Scientist: The target is a guanylate cyclase domain-containing protein from Thermomonosporaceae, possibly just one domain of it.

Target sequence: MLFRPLLAIDIMGYSVRSPRMQFQAQTDLLAAMETAADVAGLDRGRWMQQVSGDGELDVLPGDDDIVTVVGRYAPALERALAETNRRAAPDRRLRVRLALHHGALIMGPETFFGPAGDAPVVVSRLLDARPLRRYLTVHPERNVALIVSKQIFREVVCSGFCALPPTHFHLIRTTIKGVVYQGYIYDPG

Starting minibinder: MSFFEIAWDLIDEVEARYDDGDWDVVVYQEDGEWVVELYTDDDEEIYYYADPDGEILRVIVSAAR

Backbone model:
Amino acid sequence: MLFRPLLAIDIMGYSVRSPRMQFQAQTDLLAAMETAADVAGLDRGRWMQQVSGDGELDVLPGDDDIVTVVGRYAPALERALAETNRRAAPDRRLRVRLALHHGALIMGPETFFGPAGDAPVVVSRLLDARPLRRYLTVHPERNVALIVSKQIFREVVCSGFCALPPTHFHLIRTTIKGVVYQGYIYDPG
Amino acid sequence: MSFFEIAWDLIDEVEARYDDGDWDVVVYQEDGEWVVELYTDDDEEIYYYADPDGEILRVIVSAAR
């Protein structure tokens, strides 16, 4: 049983792109995520990455500074995507939903199918919340829609050490099959 | 009442009025009012507007297209 930061990310509008543009979106995403990690002082090579066609689920090292992960990675990713998109045609523009959680999971060197446990479920449910999907539609100037779990909000955002102020977050609930998931969507204005 | 206490109370009140299926809700402030957006199983969007003290003033339903 491990206690780790989790990061889940999905590409907006992936399935409606042509196969060539799907491949380009994946390539652009990997480059932007690497740039954002470098800018934030994180080593993406140490992440356990479960990559899919439209995104990935990542488990970060336990010794990563969770305040840095929450407070610096998302803004760095926004800047990296803004640079990618500056001269991109509309069908190449890359915009993403990003979810952050910190929780218990099971994985090992042989966990080829990705992490098991409740934490991967929580981060995936938050990533799929309809207010998060709508955020990018309502805010065409933004390239990253960020949601954090209740645990991340309370322990990191509200700690006084996080670069993202608590007053820039909106409370959300998503209820799926009678199970309530709580999170906070970042909206700097 | 704190900002988050009012936000929680509004979500609880809106949820009590909606009693079916899977739903998503977000609460924020806009133009001096609270806004609660509720997303239903039928992809309807229901907007609740409340004054700064959390009293609901009006409800707007956006029908699925």

Colleague: All the structures and binding effects we discuss are computed predictions rather than laboratory measurements.

Scientist: Is D12P together with Y47R an upgrade?

Colleague: No, a predicted downgrade, so the starting design remains the current lead. D12, in the binder's first helix, forms a salt bridge with target R173, and Y47, in its third strand, hydrogen-bonds to target R134. The mutant has no reliable modelled placement, so its contacts are unknown. Proline removes the charge and tends to break helices, while arginine brings positive charge toward R134. Either could be responsible.

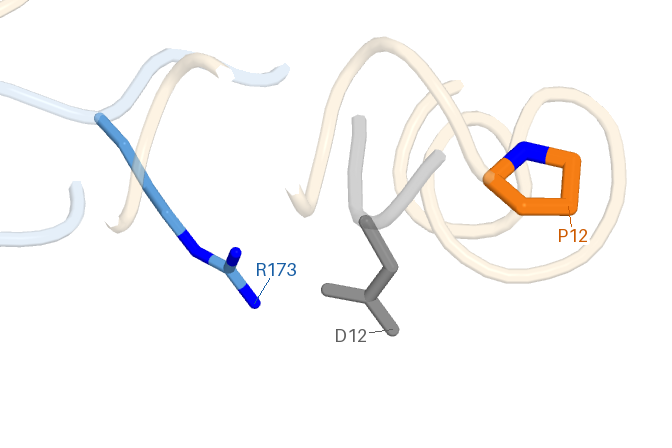
D12P near target R173, with the mutant overlaid on the earlier design's pose, the old side chain in gray, the new one in orange and target residues in blue. These views use one predicted model apiece and draw its polar contacts as dashes; the description keeps to bonds found in a majority of the models.

Scientist: Would the binder bind better or worse after E15N and Y47L?

Colleague: Far worse, by prediction, so neither is kept. E15, also in the first helix, lies against target R173 and pairs with its charge. Asparagine is shorter and neutral, and leucine at 47 has no hydroxyl to offer target R134. With no trustworthy pose, I can only infer that giving up these polar interactions is costly.

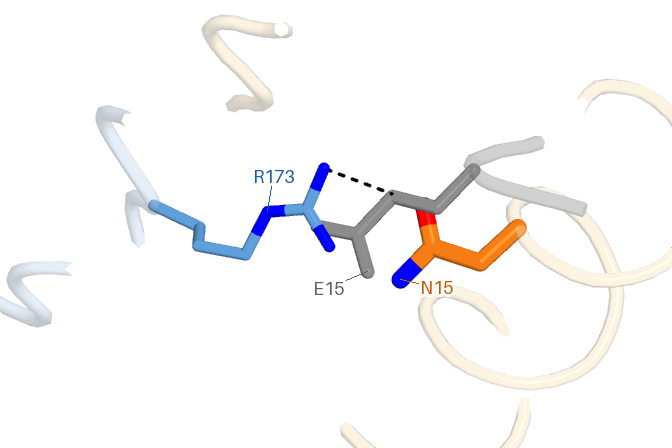
E15N beside target R173.

Scientist: Does D43L help or hurt?

Colleague: It is predicted to hurt, and is dropped. D43, in the binder's third strand, makes a salt bridge with target R130. Leucine is about the same size but cannot balance an arginine's charge. That is a plausible cause, although where this mutant sits is uncertain.

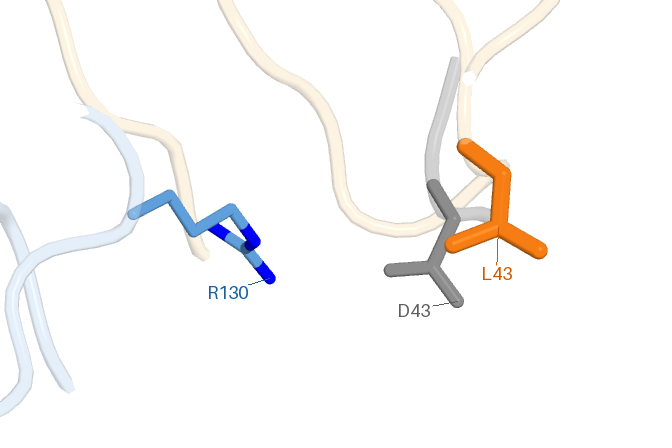
D43L beside target R130.

Scientist: Would E15Y with E45D be a step backward for this binder?

Colleague: Yes, predicted binding worsens, and the lead is unchanged. Tyrosine cannot reproduce E15's salt bridge to target R173. E45, in the third strand, rests against target R134 and forms a salt bridge with it; aspartate keeps the charge but has less reach. No dependable complex emerges to show which change matters.

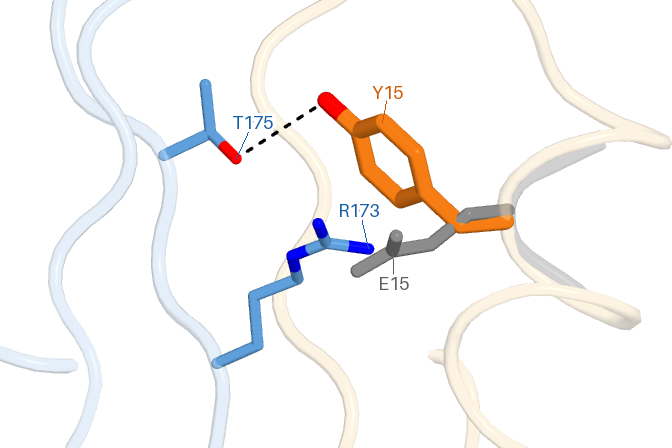
E15Y with target R173 and T175.

Scientist: Is Y39R an upgrade?

Colleague: No, it is modelled as a downgrade and set aside. Y39, in the binder's second strand, lies against target R130, P131 and R134, and its backbone hydrogen-bonds to R130. Arginine trades the aromatic ring for a positive charge beside those target arginines. That may be unfavorable in this design, but the mutant's position is too uncertain to say.

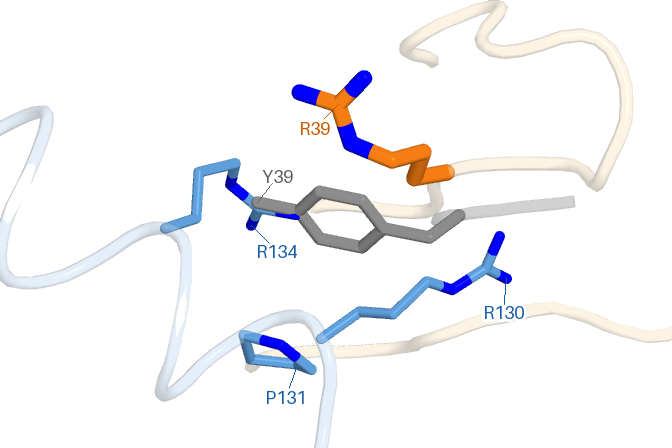
Y39R with target R130, P131 and R134.

Scientist: Better or worse binding after E45D alone?

Colleague: Much worse, according to the prediction, so E45 stays. The shorter acid may struggle to reach target R134, though there is no firm pose to check. The setback is larger than when E15Y accompanies it, which the contacts don't explain. Even a substitution that preserves charge can be costly.

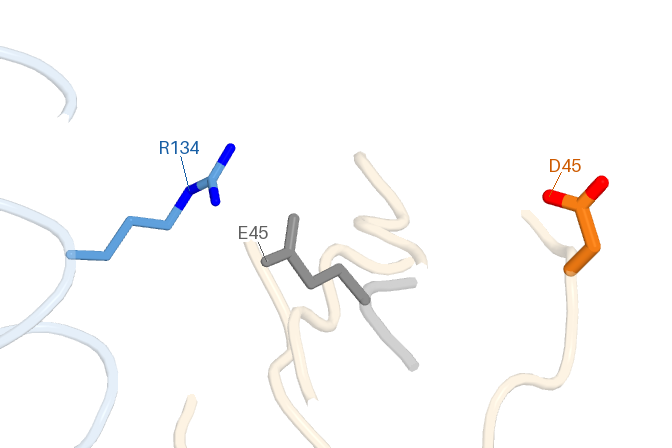
E45D near target R134, with the mutant overlaid on the earlier design's pose.

Scientist: Does the combination F4H, I11A and Y39R help or hurt?

Colleague: It helps in the prediction, and this mutant becomes the current lead. In the first helix, F4 lies against target F153 and Y184. Histidine keeps a flat ring against F153, and also touches target P166 and hydrogen-bonds to its backbone. I11 rests on target L171 and R173, which the smaller alanine only grazes. R39 still contacts target R134, despite their matching charges.

Elsewhere, binder D22 shifts from target I176 to T175, and both it and the backbone of binder W23 gain hydrogen bonds to T175. Binder D24 loses its hydrogen bond to the target R130 backbone, and binder V25 stops leaning on target R173.

Scientist: But Y39R alone is predicted to hurt.

Colleague: Yes, so the helix substitutions may outweigh it, or the adjusted fit may accommodate it. None of the three can be credited individually.

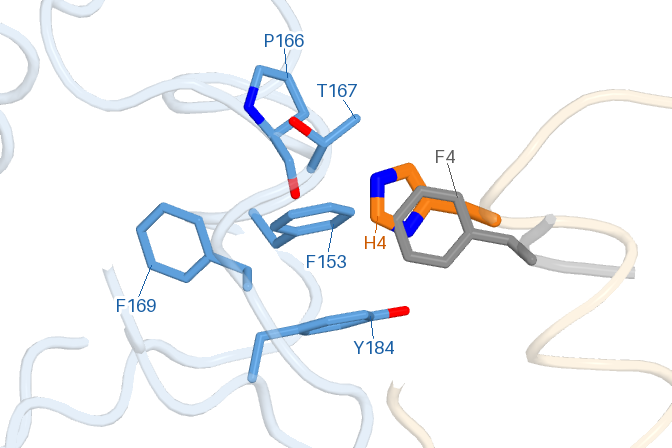
F4H with target F153, P166, T167, F169 and Y184.

Scientist: Would W8L be a step backward?

Colleague: No, a predicted step forward, and it joins the lead. Before the change, W8 in the first helix hydrogen-bonds to target Y184. Leucine gives that up and settles against target L171. A compact, helix-friendly hydrophobic side chain seems to suit this spot, and a snug nonpolar contact may be worth more than the hydrogen bond.

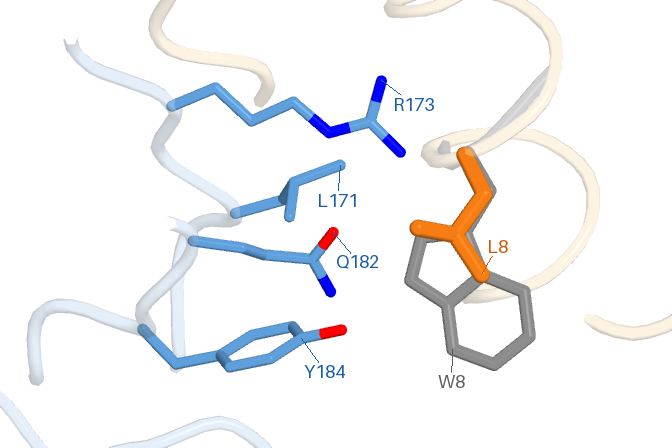
W8L with target L171, R173, Q182 and Y184.

Scientist: Is Y48F an upgrade?

Colleague: No, more of a sidegrade in the prediction, so Y48 stays. Neither ring at this third-strand position makes lasting contact with the target, which probably explains why the hydroxyl matters little. Binder D43 gains a salt bridge to target R130 while the W23 backbone loses its hydrogen bond to that arginine, with no net benefit.

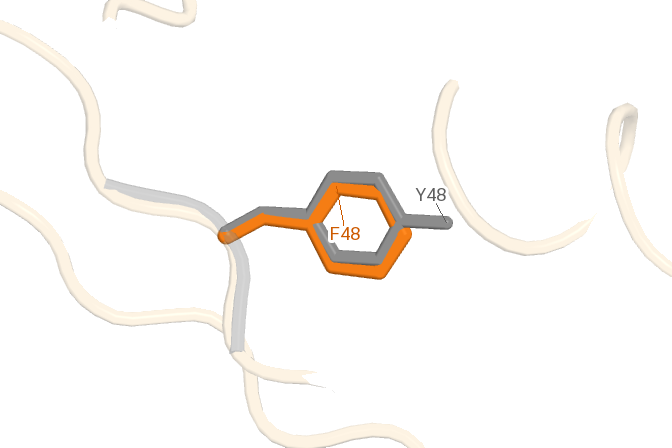
Y48F, with no target residue near enough to draw.

Scientist: Would the binder bind better or worse after W23Y?

Colleague: Neither, predicted binding is similar, and the lead keeps W23. This residue in the binder's first strand lies across target R173, T175 and V180. Tyrosine keeps the T175 contact and the backbone hydrogen bonds to it, but loses R173, V180 and a backbone hydrogen bond to target R130. Meanwhile, binder D22 gains a hydrogen bond to the target G178 backbone, and binder D43 pairs with R130. Those gains may compensate, or the retained backbone pairing may matter more than ring size.

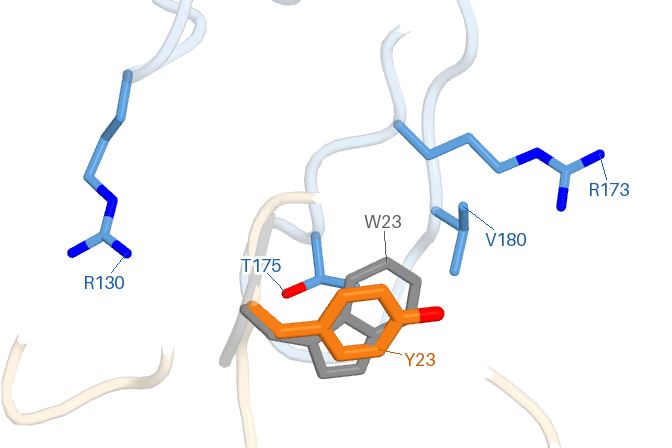
W23Y with target R130, R173, T175 and V180.

Scientist: Does V61E help or hurt?

Colleague: Neither, as modelled, and it isn't adopted. Position 61, in the binder's fourth strand, has no persistent target contact as valine or glutamate. A salt bridge appears between binder D41 and target R130, but brings no overall gain. Extra negative charge away from the interface seems to do little.

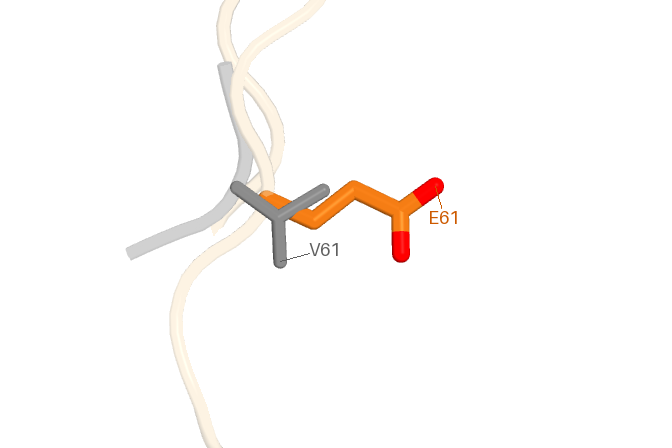
V61E, with no target residue near enough to draw.

Scientist: Would F3P, T40N and R65N together be a step backward?

Colleague: No, the prediction is more like standing still, and none is carried forward. F3, early in the first helix, touches target T167, and proline loses that contact. Positions 40, in the second strand, and 65, at the binder's tail, don't engage the target consistently before or after.

Binder H4 moves from target P166 to Y184, forming a hydrogen bond there, and binder D24 gains contact with target R130. Hydrogen bonds from binder D22 to target T175 and from the W23 backbone to R130 disappear. F3's contact looks dispensable in this combination, and proline is generally easier to accommodate at a helix's start than in its middle.

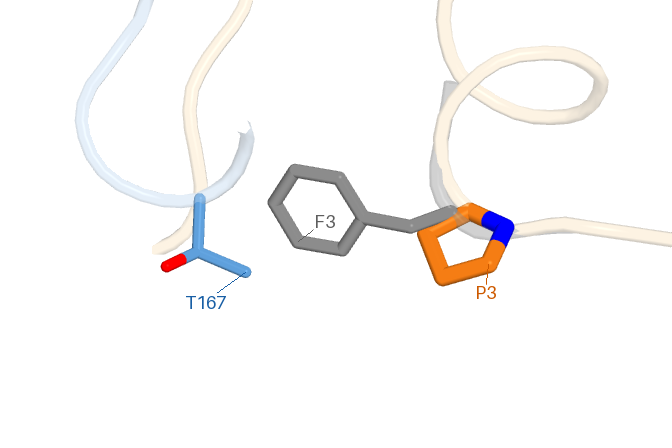
F3P beside target T167.

Scientist: Is A11G an upgrade?

Colleague: No, a large predicted downgrade, so A11 stays. Alanine only brushes target L171 and R173, so lost contact seems an incomplete explanation, and the mutant cannot be placed with confidence. Isoleucine and alanine both sit comfortably in helices, whereas glycine makes the backbone flexible. I suspect it loosens the helix that presents binder L8, D12 and E15.

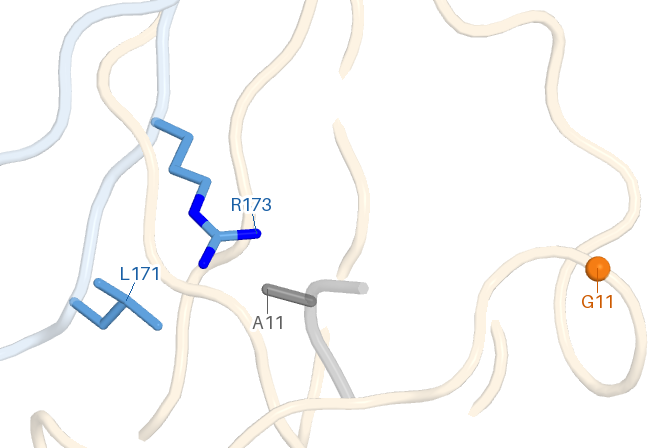
A11G near target L171 and R173, with the mutant overlaid on the earlier design's pose.

Scientist: Would binding be better or worse after D12Q, V26Y and V27F?

Colleague: Far worse, the prediction suggests, and all three are discarded. Glutamine removes the charge that D12 pairs with target R173. In the binder's first strand, V26 fits against target P131 and I172, while V27 touches target L171 and hydrogen-bonds to it, backbone to backbone. Bulky rings could crowd that seam and push the strands apart. Without a credible pose or separate mutants, I can't divide the blame.

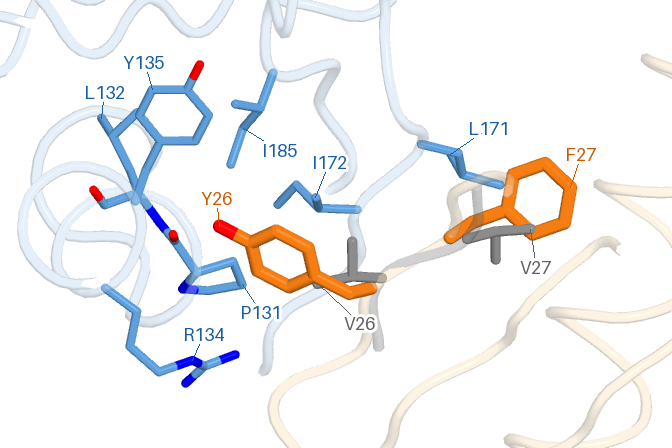
V26Y and V27F with nearby target residues including P131, L171 and I172, with the mutant overlaid on the earlier design's pose.

Scientist: Does D20T with V25L help or hurt?

Colleague: It helps predicted binding, and both substitutions enter the lead. Position 20 is in a binder loop and makes no regular target contact either way. V25, in the first strand, pairs its backbone with that of target R173. Leucine preserves that pairing and reaches far enough to lie against the arginine too. That added contact is a plausible explanation, though D20T could contribute indirectly.

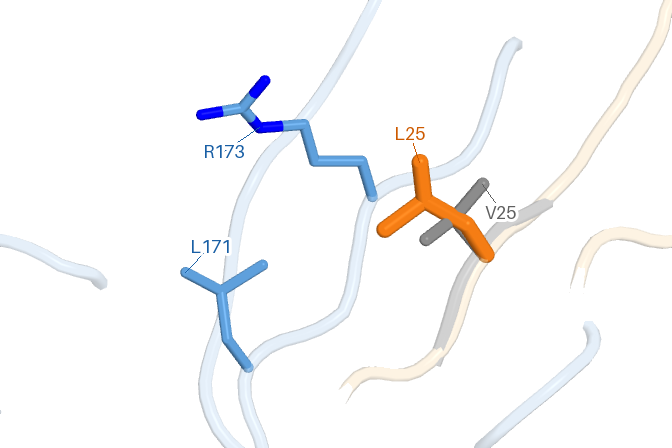
V25L with target L171 and R173.

Scientist: Would E37N be a step backward?

Colleague: No, it is expected to leave binding about where it is, so E37 stays. Neither glutamate nor asparagine at this second-strand position holds on to the target, so the lost charge apparently matters little.

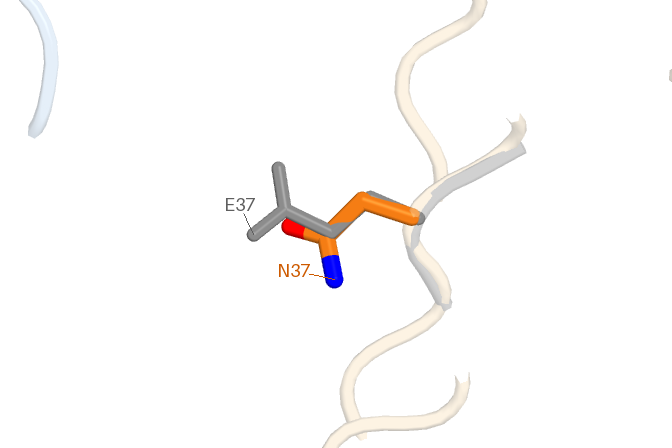
E37N, with no target residue near enough to draw.

Scientist: Which design comes out best overall?

Colleague: The one carrying F4H, W8L, I11A, D20T, V25L and Y39R. It is predicted to bind far better than the starting design, with a confidently modelled interface.

Final sequence: MSFHEIALDLADEVEARYDTGDWDLVVYQEDGEWVVELRTDDDEEIYYYADPDGEILRVIVSAAR

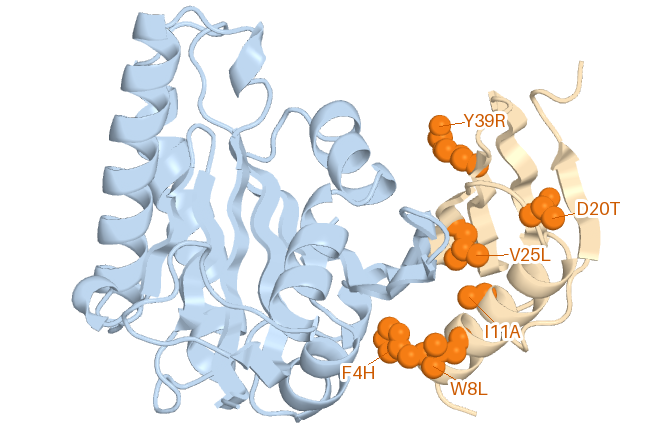
The whole final complex, with the target in pale blue, the binder in pale orange and side chains that differ from the start as orange spheres.

Scientist: So what does this target want from a binder?

Colleague: The predictions favor a binder strand paired with the target's, with the backbones of binder residues 23, 25 and 27 bonding to target T175, R173 and L171. Along it, they favor tryptophan or tyrosine at 23, leucine at 25 against R173, and compact valines at 26 and 27. Binder Y28 rests on target H170. From the binder's helix, they favor leucine at 8 against target L171, with a ring at 4 beside target F153.

They also favor acids facing the target's arginines: binder D12 and E15 for R173, and D24 for R130 and R134. D43 and E45 matter in the starting design, although neither holds a steady contact in the final one. Binder R39 is tolerated beside R134, but has no demonstrated benefit of its own.

They disfavor glycine at 11 and, less certainly because other substitutions accompany them, proline at 12, neutral residues at 12 or 15, and bulky rings at 26 and 27. The substitutions tried away from the interface, at 37, 48 and 61, make little predicted difference.